# Minibinder variants against a Fructobacillus acetyltransferase

The target was an acetyltransferase from Fructobacillus.

Target sequence: MNIRQATIEDAAAIHALAMAAFGRDQVPLTLIEQQLNFGRVTYLVMEDFSAFLSYRQTLDEVDLSFVAVKPNAQGKGLGQSLLQAMLAQLQDVTVYLEVAENNQVARHLYEKAGFQIYARREKYYHDGQTAIMMEKSL

Starting binder sequence: VGGLTPSELISYFLENNHRANLAETDMMRENREGKLTPERPAAFLAEPQALIIRARAALAAFTPDVREEAKRRKKKLRRERQEEIARRP

Co-folded model of the target and the binder:
């Protein structure tokens, strides 16, 4: 299973993947291009663009932004593989993330990886859902 | 970012990281609303991102105690901003 860090040349493929995974234009192409150009946001991709993960690091804090898996590639542990690849590259940091309260699949993924809930933010999402805030120290 | 004290450099770095984060969140919301132009990410992120890169390079040249102070201030800001983020629509 080949996971690599994306470069600016991957921006269109990442955008298409995000469109497929989220069912909407969640992360606009021009924003992905800007993020990759400046290197503040790291994208990890499967070589076949079946899934990606993005994060940013500020000092010893890491914010996990997105985990996206194409619908036809779901159920194959790709989100877990990307998450483990990210965690393996990091040391001496705390990783933070947000996940919708009703997203049991993602919550289970993160709990299994050792993330713990530290806060909730009511009405964080458009549909009024609570965000579950999770962290993991490495 | 030459000429800044360590404390000013820390503030500059953290403030511009926050500016960039807020702008990205706003752009994603604007895109959902059909309002994002193709030029907006470059127009609004180039400056804070360039400033972040320069400040980070300068911070890396400083002593470990300055870098540890930056980490402490970042953690404090995260806690303070947690209330602010929780109140966004």
């Amino acid at each position: 299973m080949n996971i690599r860090q994306a470069t600016i040349e991957d921006a269109a493929a990442i955008h298409a993947l995000a469109m497929a995974a989220f069912g909407r234009d969640q992360v606009p192409l021009t924003l992905i291009e800007q993020q990759l150009n400046f290197g503040r946001v790291t994208y990890l991709v499967m070589e076949d663009f079946s899934a990606f993960l993005s994060y940013r690091q500020t000092l010893d804090e890491v914010d996990l932004s997105f985990v996206a898996v194409k619908p036809n590639a779901q159920g194959k542990g790709l989100g877990q593989s990307l998450l483990q690849a990210m965690l393996a590259q990091l040391q001496d940091v705390t990783v933070y993330l947000e996940v919708a309260e009703n997203n049991q699949v993602a919550r289970h993924l993160y709990e299994k990886a050792g993330f713990q809930i530290y806060a909730r933010r009511e009405k964080y999402y458009h549909d009024g859902q609570t965000a579950i805030m999770m962290e993991k120290s490495l | 970012v030459g000429g800044l004290t360590p404390s000013e450099l820390i503030s500059y770095f953290l403030e511009n990281n926050h500016r960039a984060n807020l702008a990205e969140t706003d752009m994603m919301r604007e895109n959902r609303e059909g309002k994002l132009t193709p030029e907006r990410p470059a127009a609004f992120l180039a400056e804070p991102q360039a400033l972040i890169i320069r400040a980070r390079a300068a911070l890396a040249a400083f002593t470990p105690d300055v870098r540890e102070e930056a980490k402490r201030r970042k953690k404090k800001l995260r806690r303070e901003r947690q209330e602010e983020i929780a109140r966004r629509p």

All structures and binding outcomes described here were computed, and none was measured.

## A70S/A86Y

This variant replaced two alanines on helix 3 of the starting binder, the first incumbent. A70 lay against target L59, and A86 against target R121. Computed binding went down, and neither mutation was kept.

Y86 hydrogen-bonded to the backbone of target E122 and rested on Y124, but S70 only grazed L59, and binder K75 lost its salt bridge to target D60. The losses around L59 and D60 may have outweighed the tyrosine's gains, though neither mutation was tested alone.

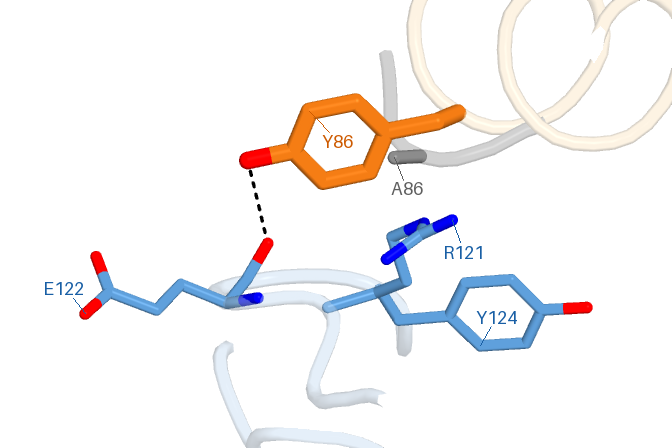
A86Y, with the old side chain in gray, the new one in orange and target R121, E122 and Y124 in blue. Here and below, any dashes link polar atoms that lie close in one sampled model; some don't hold up in repeat predictions, and the text doesn't count them.

## N31V/R78I

On helix 1, N31 hydrogen-bonded to the side chain and backbone of target D25 and touched P28. On helix 3, R78 formed salt bridges with target E61 and D63 and lay against Y96. The calculation disfavored the double mutation, so it was dropped.

V31 touched D25 and P28 without hydrogen bonding, and I78 hardly reached E61. Both mutations put a hydrocarbon side chain opposite acidic groups, so either could have caused the decline.

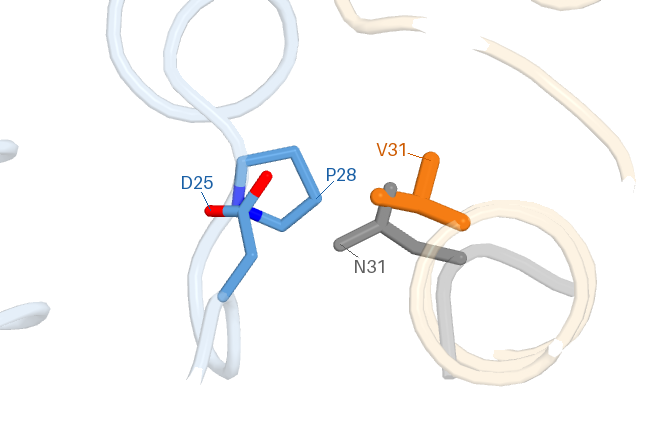
N31V beside target D25 and P28.

## P41D

P41, on binder helix 2, sat against T30, L31 and Q34 of a target helix. Aspartate here was predicted to destabilize the complex, and the incumbent stayed.

D41 found no lasting contact and the binder shifted, with its N21 and E24 losing their polar links to target R40. A short, charged side chain was probably a poor match for the surface that the proline ring had covered.

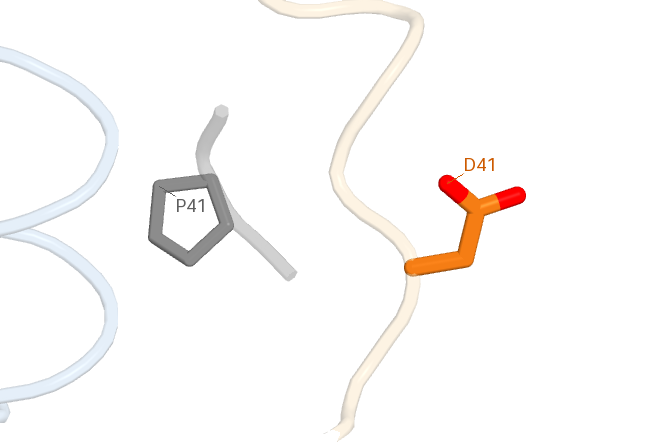
P41D, with the old binder overlaid on the new pose and no target residue near enough to draw.

## P89R

P89, the binder's C-terminal residue, had no consistent contact with the target. With arginine in its place, computed binding went up, and this variant became the incumbent.

R89 formed a salt bridge with target E98 and leaned on Y124. Nearby, binder Q82 gained a hydrogen bond to target R121 and binder A86 met Y124, although binder R79 came close to the like-charged R121. The gain could have come from the arginine itself or from the end of helix 3 settling differently without proline.

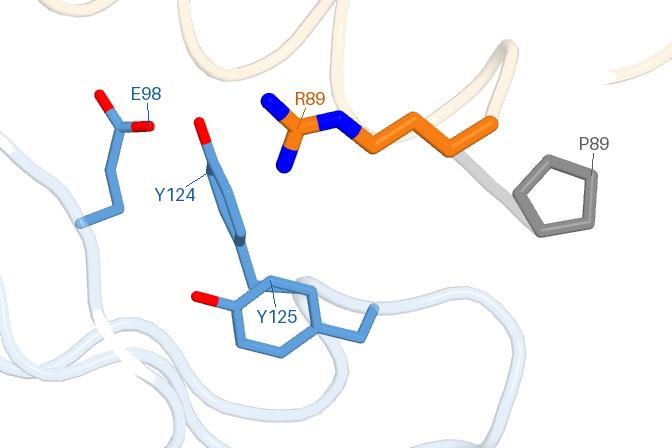
P89R near target E98, Y124 and Y125, with the old binder overlaid on the new pose.

## R78K

Binder R78 paired with E61 and D63 on a target strand and touched Y96. Lysine preserved the charge but was disfavored by the calculation, so arginine remained.

K78 still touched Y96, but the salt bridges were gone. Positive charge alone was apparently insufficient: arginine's longer reach and broad guanidinium group can span neighboring carboxylates more readily than lysine's single amine.

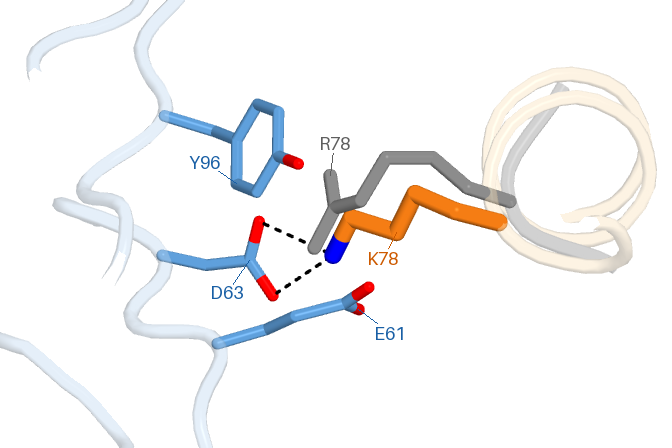
R78K with target E61, D63 and Y96.

## I53R

I53, on helix 2, rested against target F38. Mutation to arginine left computed binding about level and was not carried forward.

R53 also lay against F38. Arginine can meet an aromatic ring with its aliphatic stem or its flat charged head, which may explain why it could stand in for isoleucine.

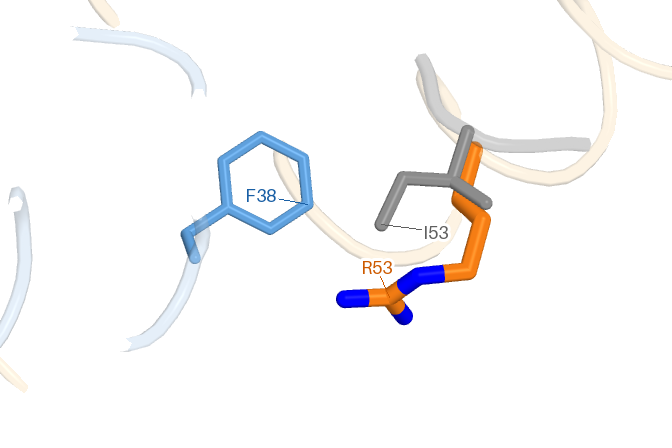
I53R next to target F38.

## L45N

L45, also on helix 2, contacted target Q34. The calculation had no clear preference between leucine and asparagine, and the incumbent was retained.

N45 only brushed target T30 and Q34, and binder P41 lost its contacts with that helix. Meanwhile, binder M27, I52 and R56 picked up target L31, R40 and the F38 backbone, respectively. These gains plausibly balanced the losses.

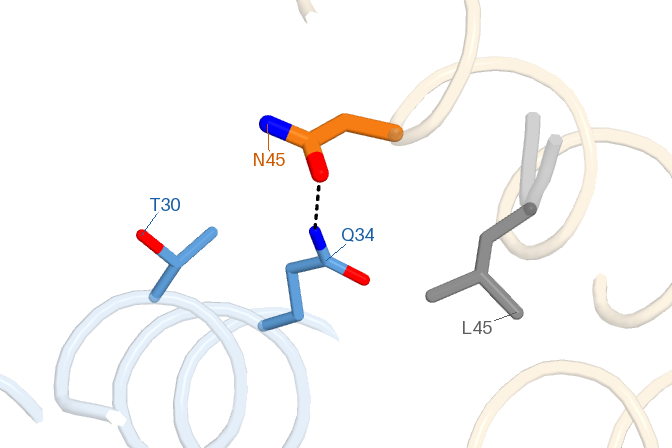
L45N near target T30 and Q34, with the old binder overlaid on the new pose.

## M27Q/L45R

M27, on helix 1, made marginal contact with target L31, while L45 sat against target Q34. Together, the mutations were predicted to leave the stability of the complex much as it was, and neither was kept.

Q27 settled against L31, whereas R45 only skimmed target E33 and Q34. Binder I52 and R56 again engaged the target as P41 loosened, suggesting that helix 2 could trade contacts at one end for contacts at the other.

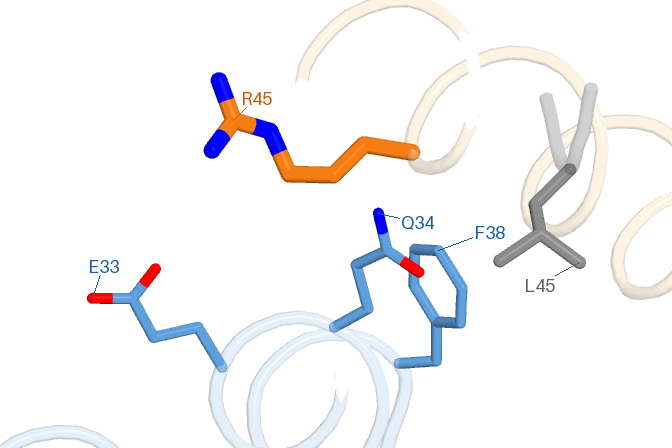
L45R near target E33, Q34 and F38, with the old binder overlaid on the new pose.

## R89N

The incumbent's terminal R89 paired with target E98 and touched Y124. Changing it to asparagine made little difference to computed binding, so R89 stayed.

N89 gave up the salt bridge and hydrogen-bonded to the Y124 backbone. The charge pair therefore seemed dispensable, and the benefit of P89R may have lain in replacing proline with a residue able to make some polar contact.

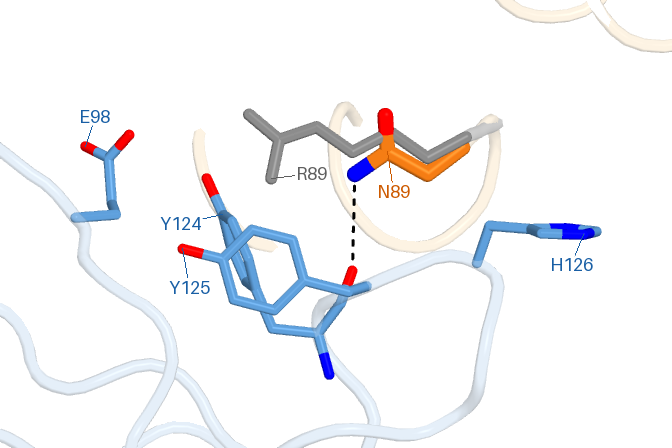
R89N with target E98, Y124, Y125 and H126.

## P41E/R79P

Binder P41 covered target T30, L31 and Q34, while R79 on helix 3 pressed against target R121, another positive side chain. The pair of mutations was predicted to stabilize the complex and joined P89R in the new incumbent.

E41 touched and hydrogen-bonded to T30, which the shorter aspartate had not done. P79 scarcely met R121, and the like-charge contact disappeared. On helix 1, M27 gained contacts with target P28 and L31, and M28 with target V27. Glutamate's reach, relief of repulsion or both could explain the result, despite proline's usual cost in a helix; their contributions were not separated.

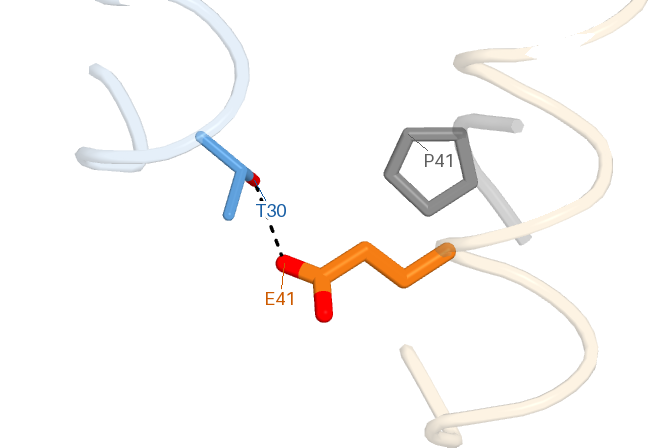
P41E beside target T30, with the old binder overlaid on the new pose.

## M28R/V66E

M28, on helix 1, nestled among target V27, L31 and F66, while V66 on helix 3 had no regular target partner. The variant was neither favored nor disfavored, and the incumbent stood.

R28 kept contact with L31 and F66 and hydrogen-bonded to the backbone of target Q26. Binder E66 stayed out of the interface. Arginine's stem probably supplied enough nonpolar surface to substitute for methionine.

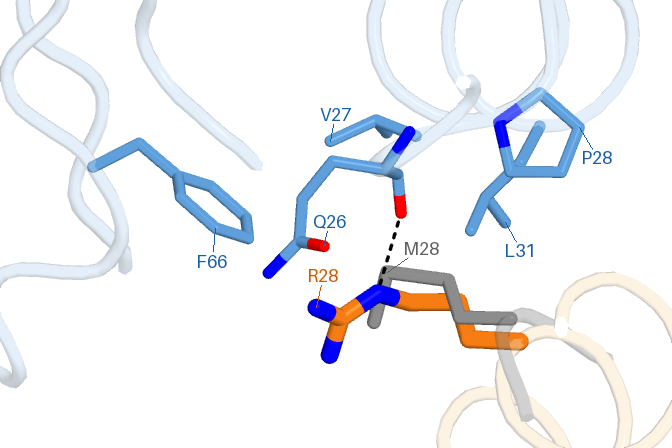
M28R among target Q26, V27, P28, L31 and F66.

## A70E/K71N

These helix 3 neighbors faced a target loop, with A70 just reaching L59 and K71 lying along L59 and D60. Computed binding fell sharply, and the variant was discarded.

E70 contacted both loop residues and hydrogen-bonded to the D60 backbone, but its negative charge sat close to that of D60. N71 lost touch with the target, and the binder shifted. Adding an acid while removing a lysine likely made this stretch electrostatically unsuited to the loop, although each mutation's share was unresolved.

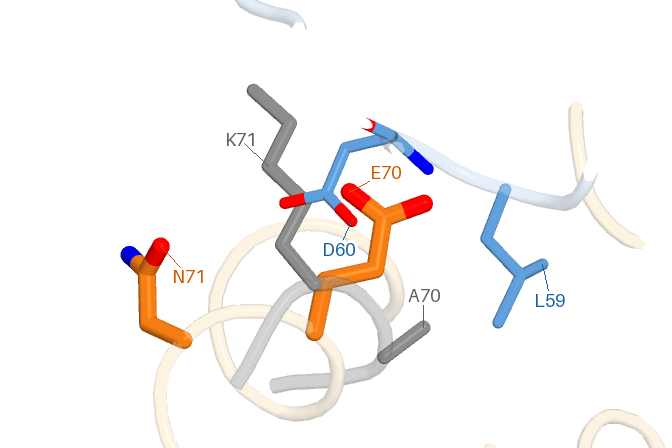
A70E/K71N near target L59 and D60, with the old binder overlaid on the new pose.

## Q49A

Q49, on helix 2, leaned on target F38. Trimming it to alanine was roughly neutral in the calculation, and glutamine was retained.

A49 still reached F38, which suggested that the contact depended on atoms near the binder's backbone and had little need of the amide.

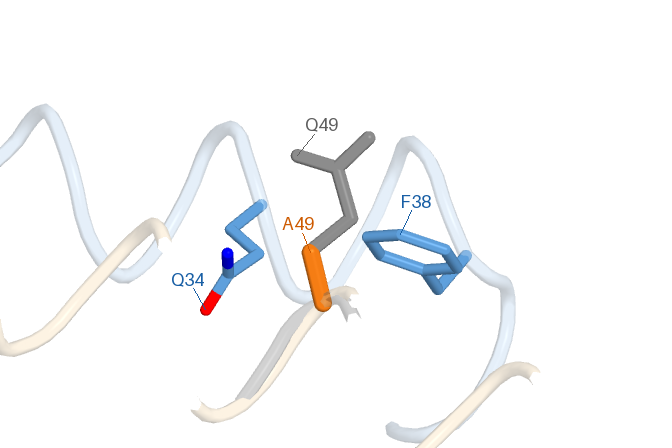
Q49A with target Q34 and F38.

## A86L

A86, near the end of helix 3, touched target Y124. With leucine there, the predicted stability of the complex hardly moved, and the mutation was not adopted.

L86 spread across target E98, Y124 and M133. The wider contact brought no evident gain, for reasons the contacts alone did not reveal.

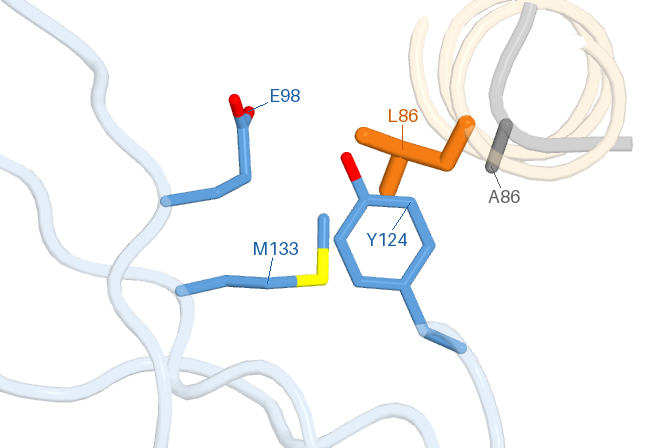
A86L among target E98, Y124 and M133.

## R67K

R67, on helix 3, lay against target L59. Computed binding was essentially unchanged with lysine, so the incumbent remained.

K67 made the same contact. Unlike at binder position 78, the partner here was nonpolar, and the methylene groups of either side chain could presumably serve.

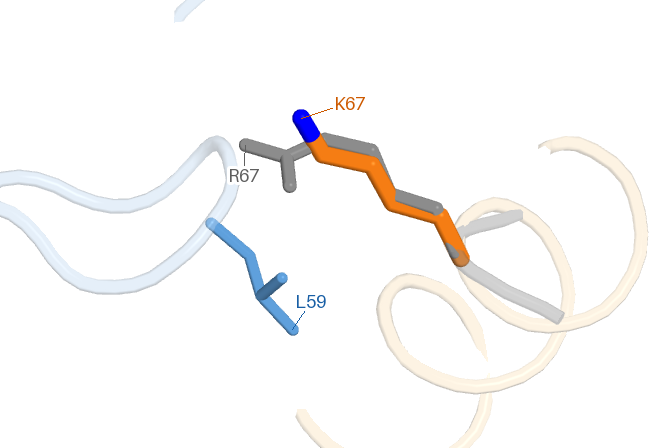
R67K beside target L59.

## N31K/L45Y

Binder N31 hydrogen-bonded to target D25 and touched P28. L45 rested on target T30 and Q34, with a backbone hydrogen bond to Q34. The calculation placed the double mutant about level with the incumbent, and it was not kept.

K31 exchanged the hydrogen bonds for a salt bridge to D25. Y45 extended over target T30, E33, Q34 and F38 and hydrogen-bonded to N37. Lysine may have preserved a polar partner for D25 as valine could not, though opposing effects of the two mutations could also have canceled.

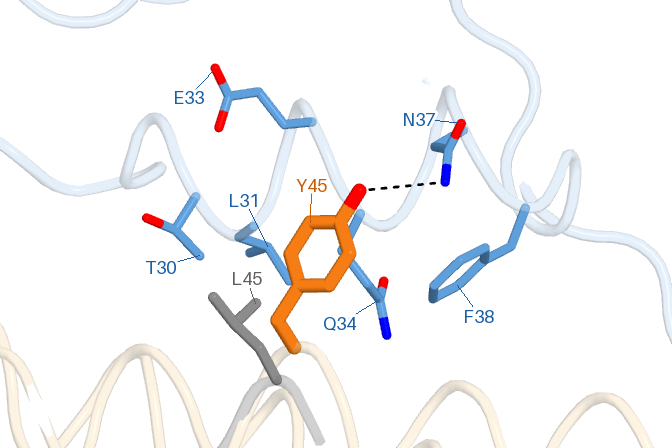
L45Y with target T30, L31, E33, Q34, N37 and F38.

## M27R/R78N

Binder M27 lay against target P28 and L31, and R78 bridged target E61 and D63 while touching Y96. The calculation strongly disfavored this variant, leaving the incumbent in place.

No reliable binding arrangement emerged, so new contacts could not be assigned. Losing R78 was a plausible cause, since even lysine had fallen short there and asparagine is both shorter and uncharged. A charge at position 27, facing nonpolar residues, may also have contributed.

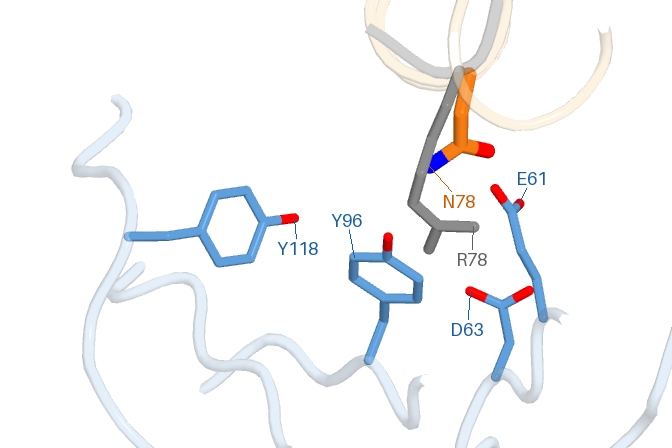
R78N near target E61, D63, Y96 and Y118, with the variant overlaid on the earlier design's pose.

## M27F/E41R

Binder M27 contacted target P28 and L31, and E41 hydrogen-bonded to target T30. Computed binding held about steady when both were mutated, and the incumbent was unchanged.

F27 rested on P28 and T30, R41 only grazed T30, and binder F44 gained contacts with target L31 and Q34. Either the E41 hydrogen bond mattered little, or the new aromatic contacts made up for its loss.

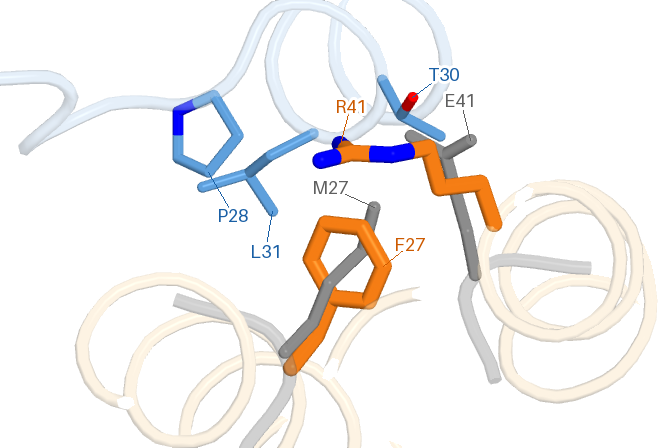
M27F/E41R near target P28, T30 and L31.

## P41E/R79P/P89R

The best design overall carried these three mutations, and the calculation favored it over the start by a wide margin.

Final binder sequence: VGGLTPSELISYFLENNHRANLAETDMMRENREGKLTPEREAAFLAEPQALIIRARAALAAFTPDVREEAKRRKKKLRPERQEEIARRR

Its interface was predicted with confidence and involved all three helices. R89 was no longer among the steady contacts, another reason to doubt that its salt bridge was essential.

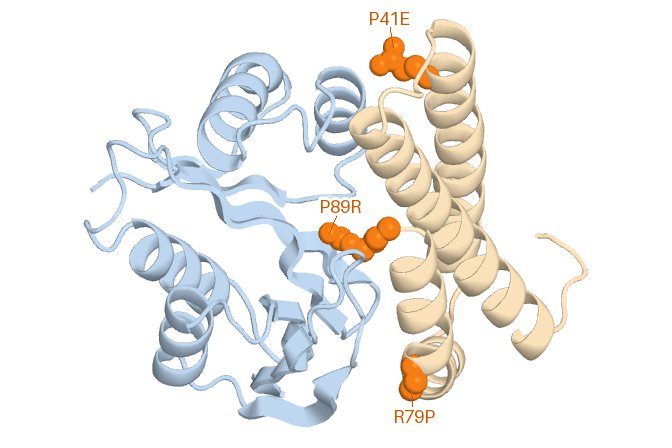
The final complex, with the target in pale blue, the binder in pale orange and the side chains of P41E/R79P/P89R as orange spheres.

## What this target wants from a binder

The predictions most clearly favored arginine at binder position 78, facing target E61 and D63. Every variant that replaced it lost ground, including the single change to lysine. Binder K74 also paired with E61, and K71 lay beside target D60, consistent with a preference for positive charge along this acidic stretch. Binder F13 and either arginine or lysine at position 67 covered the adjacent target L59.

On helix 1, the modelled interface used N17, N21 and E24 as polar partners for target R40, R56 and T58, although these binder positions were never varied. Position 31 appeared to suit a hydrogen-bond donor or positive charge facing target D25. Positions 27 and 28 suited side chains with enough nonpolar surface to cover target P28, L31 and F66.

Helix 2 was more permissive, accepting quite different residues at positions 45, 49 and 53 along target Q34 and F38. Larger side chains at binder positions 45 and 86 could add contacts without improving computed binding. The predictions favored glutamate at 41 together with proline at 79, and a polar residue over proline at 89.

They argued against aspartate at 41, against an acid at 70 combined with loss of K71 beside target D60, and against giving up binder R78.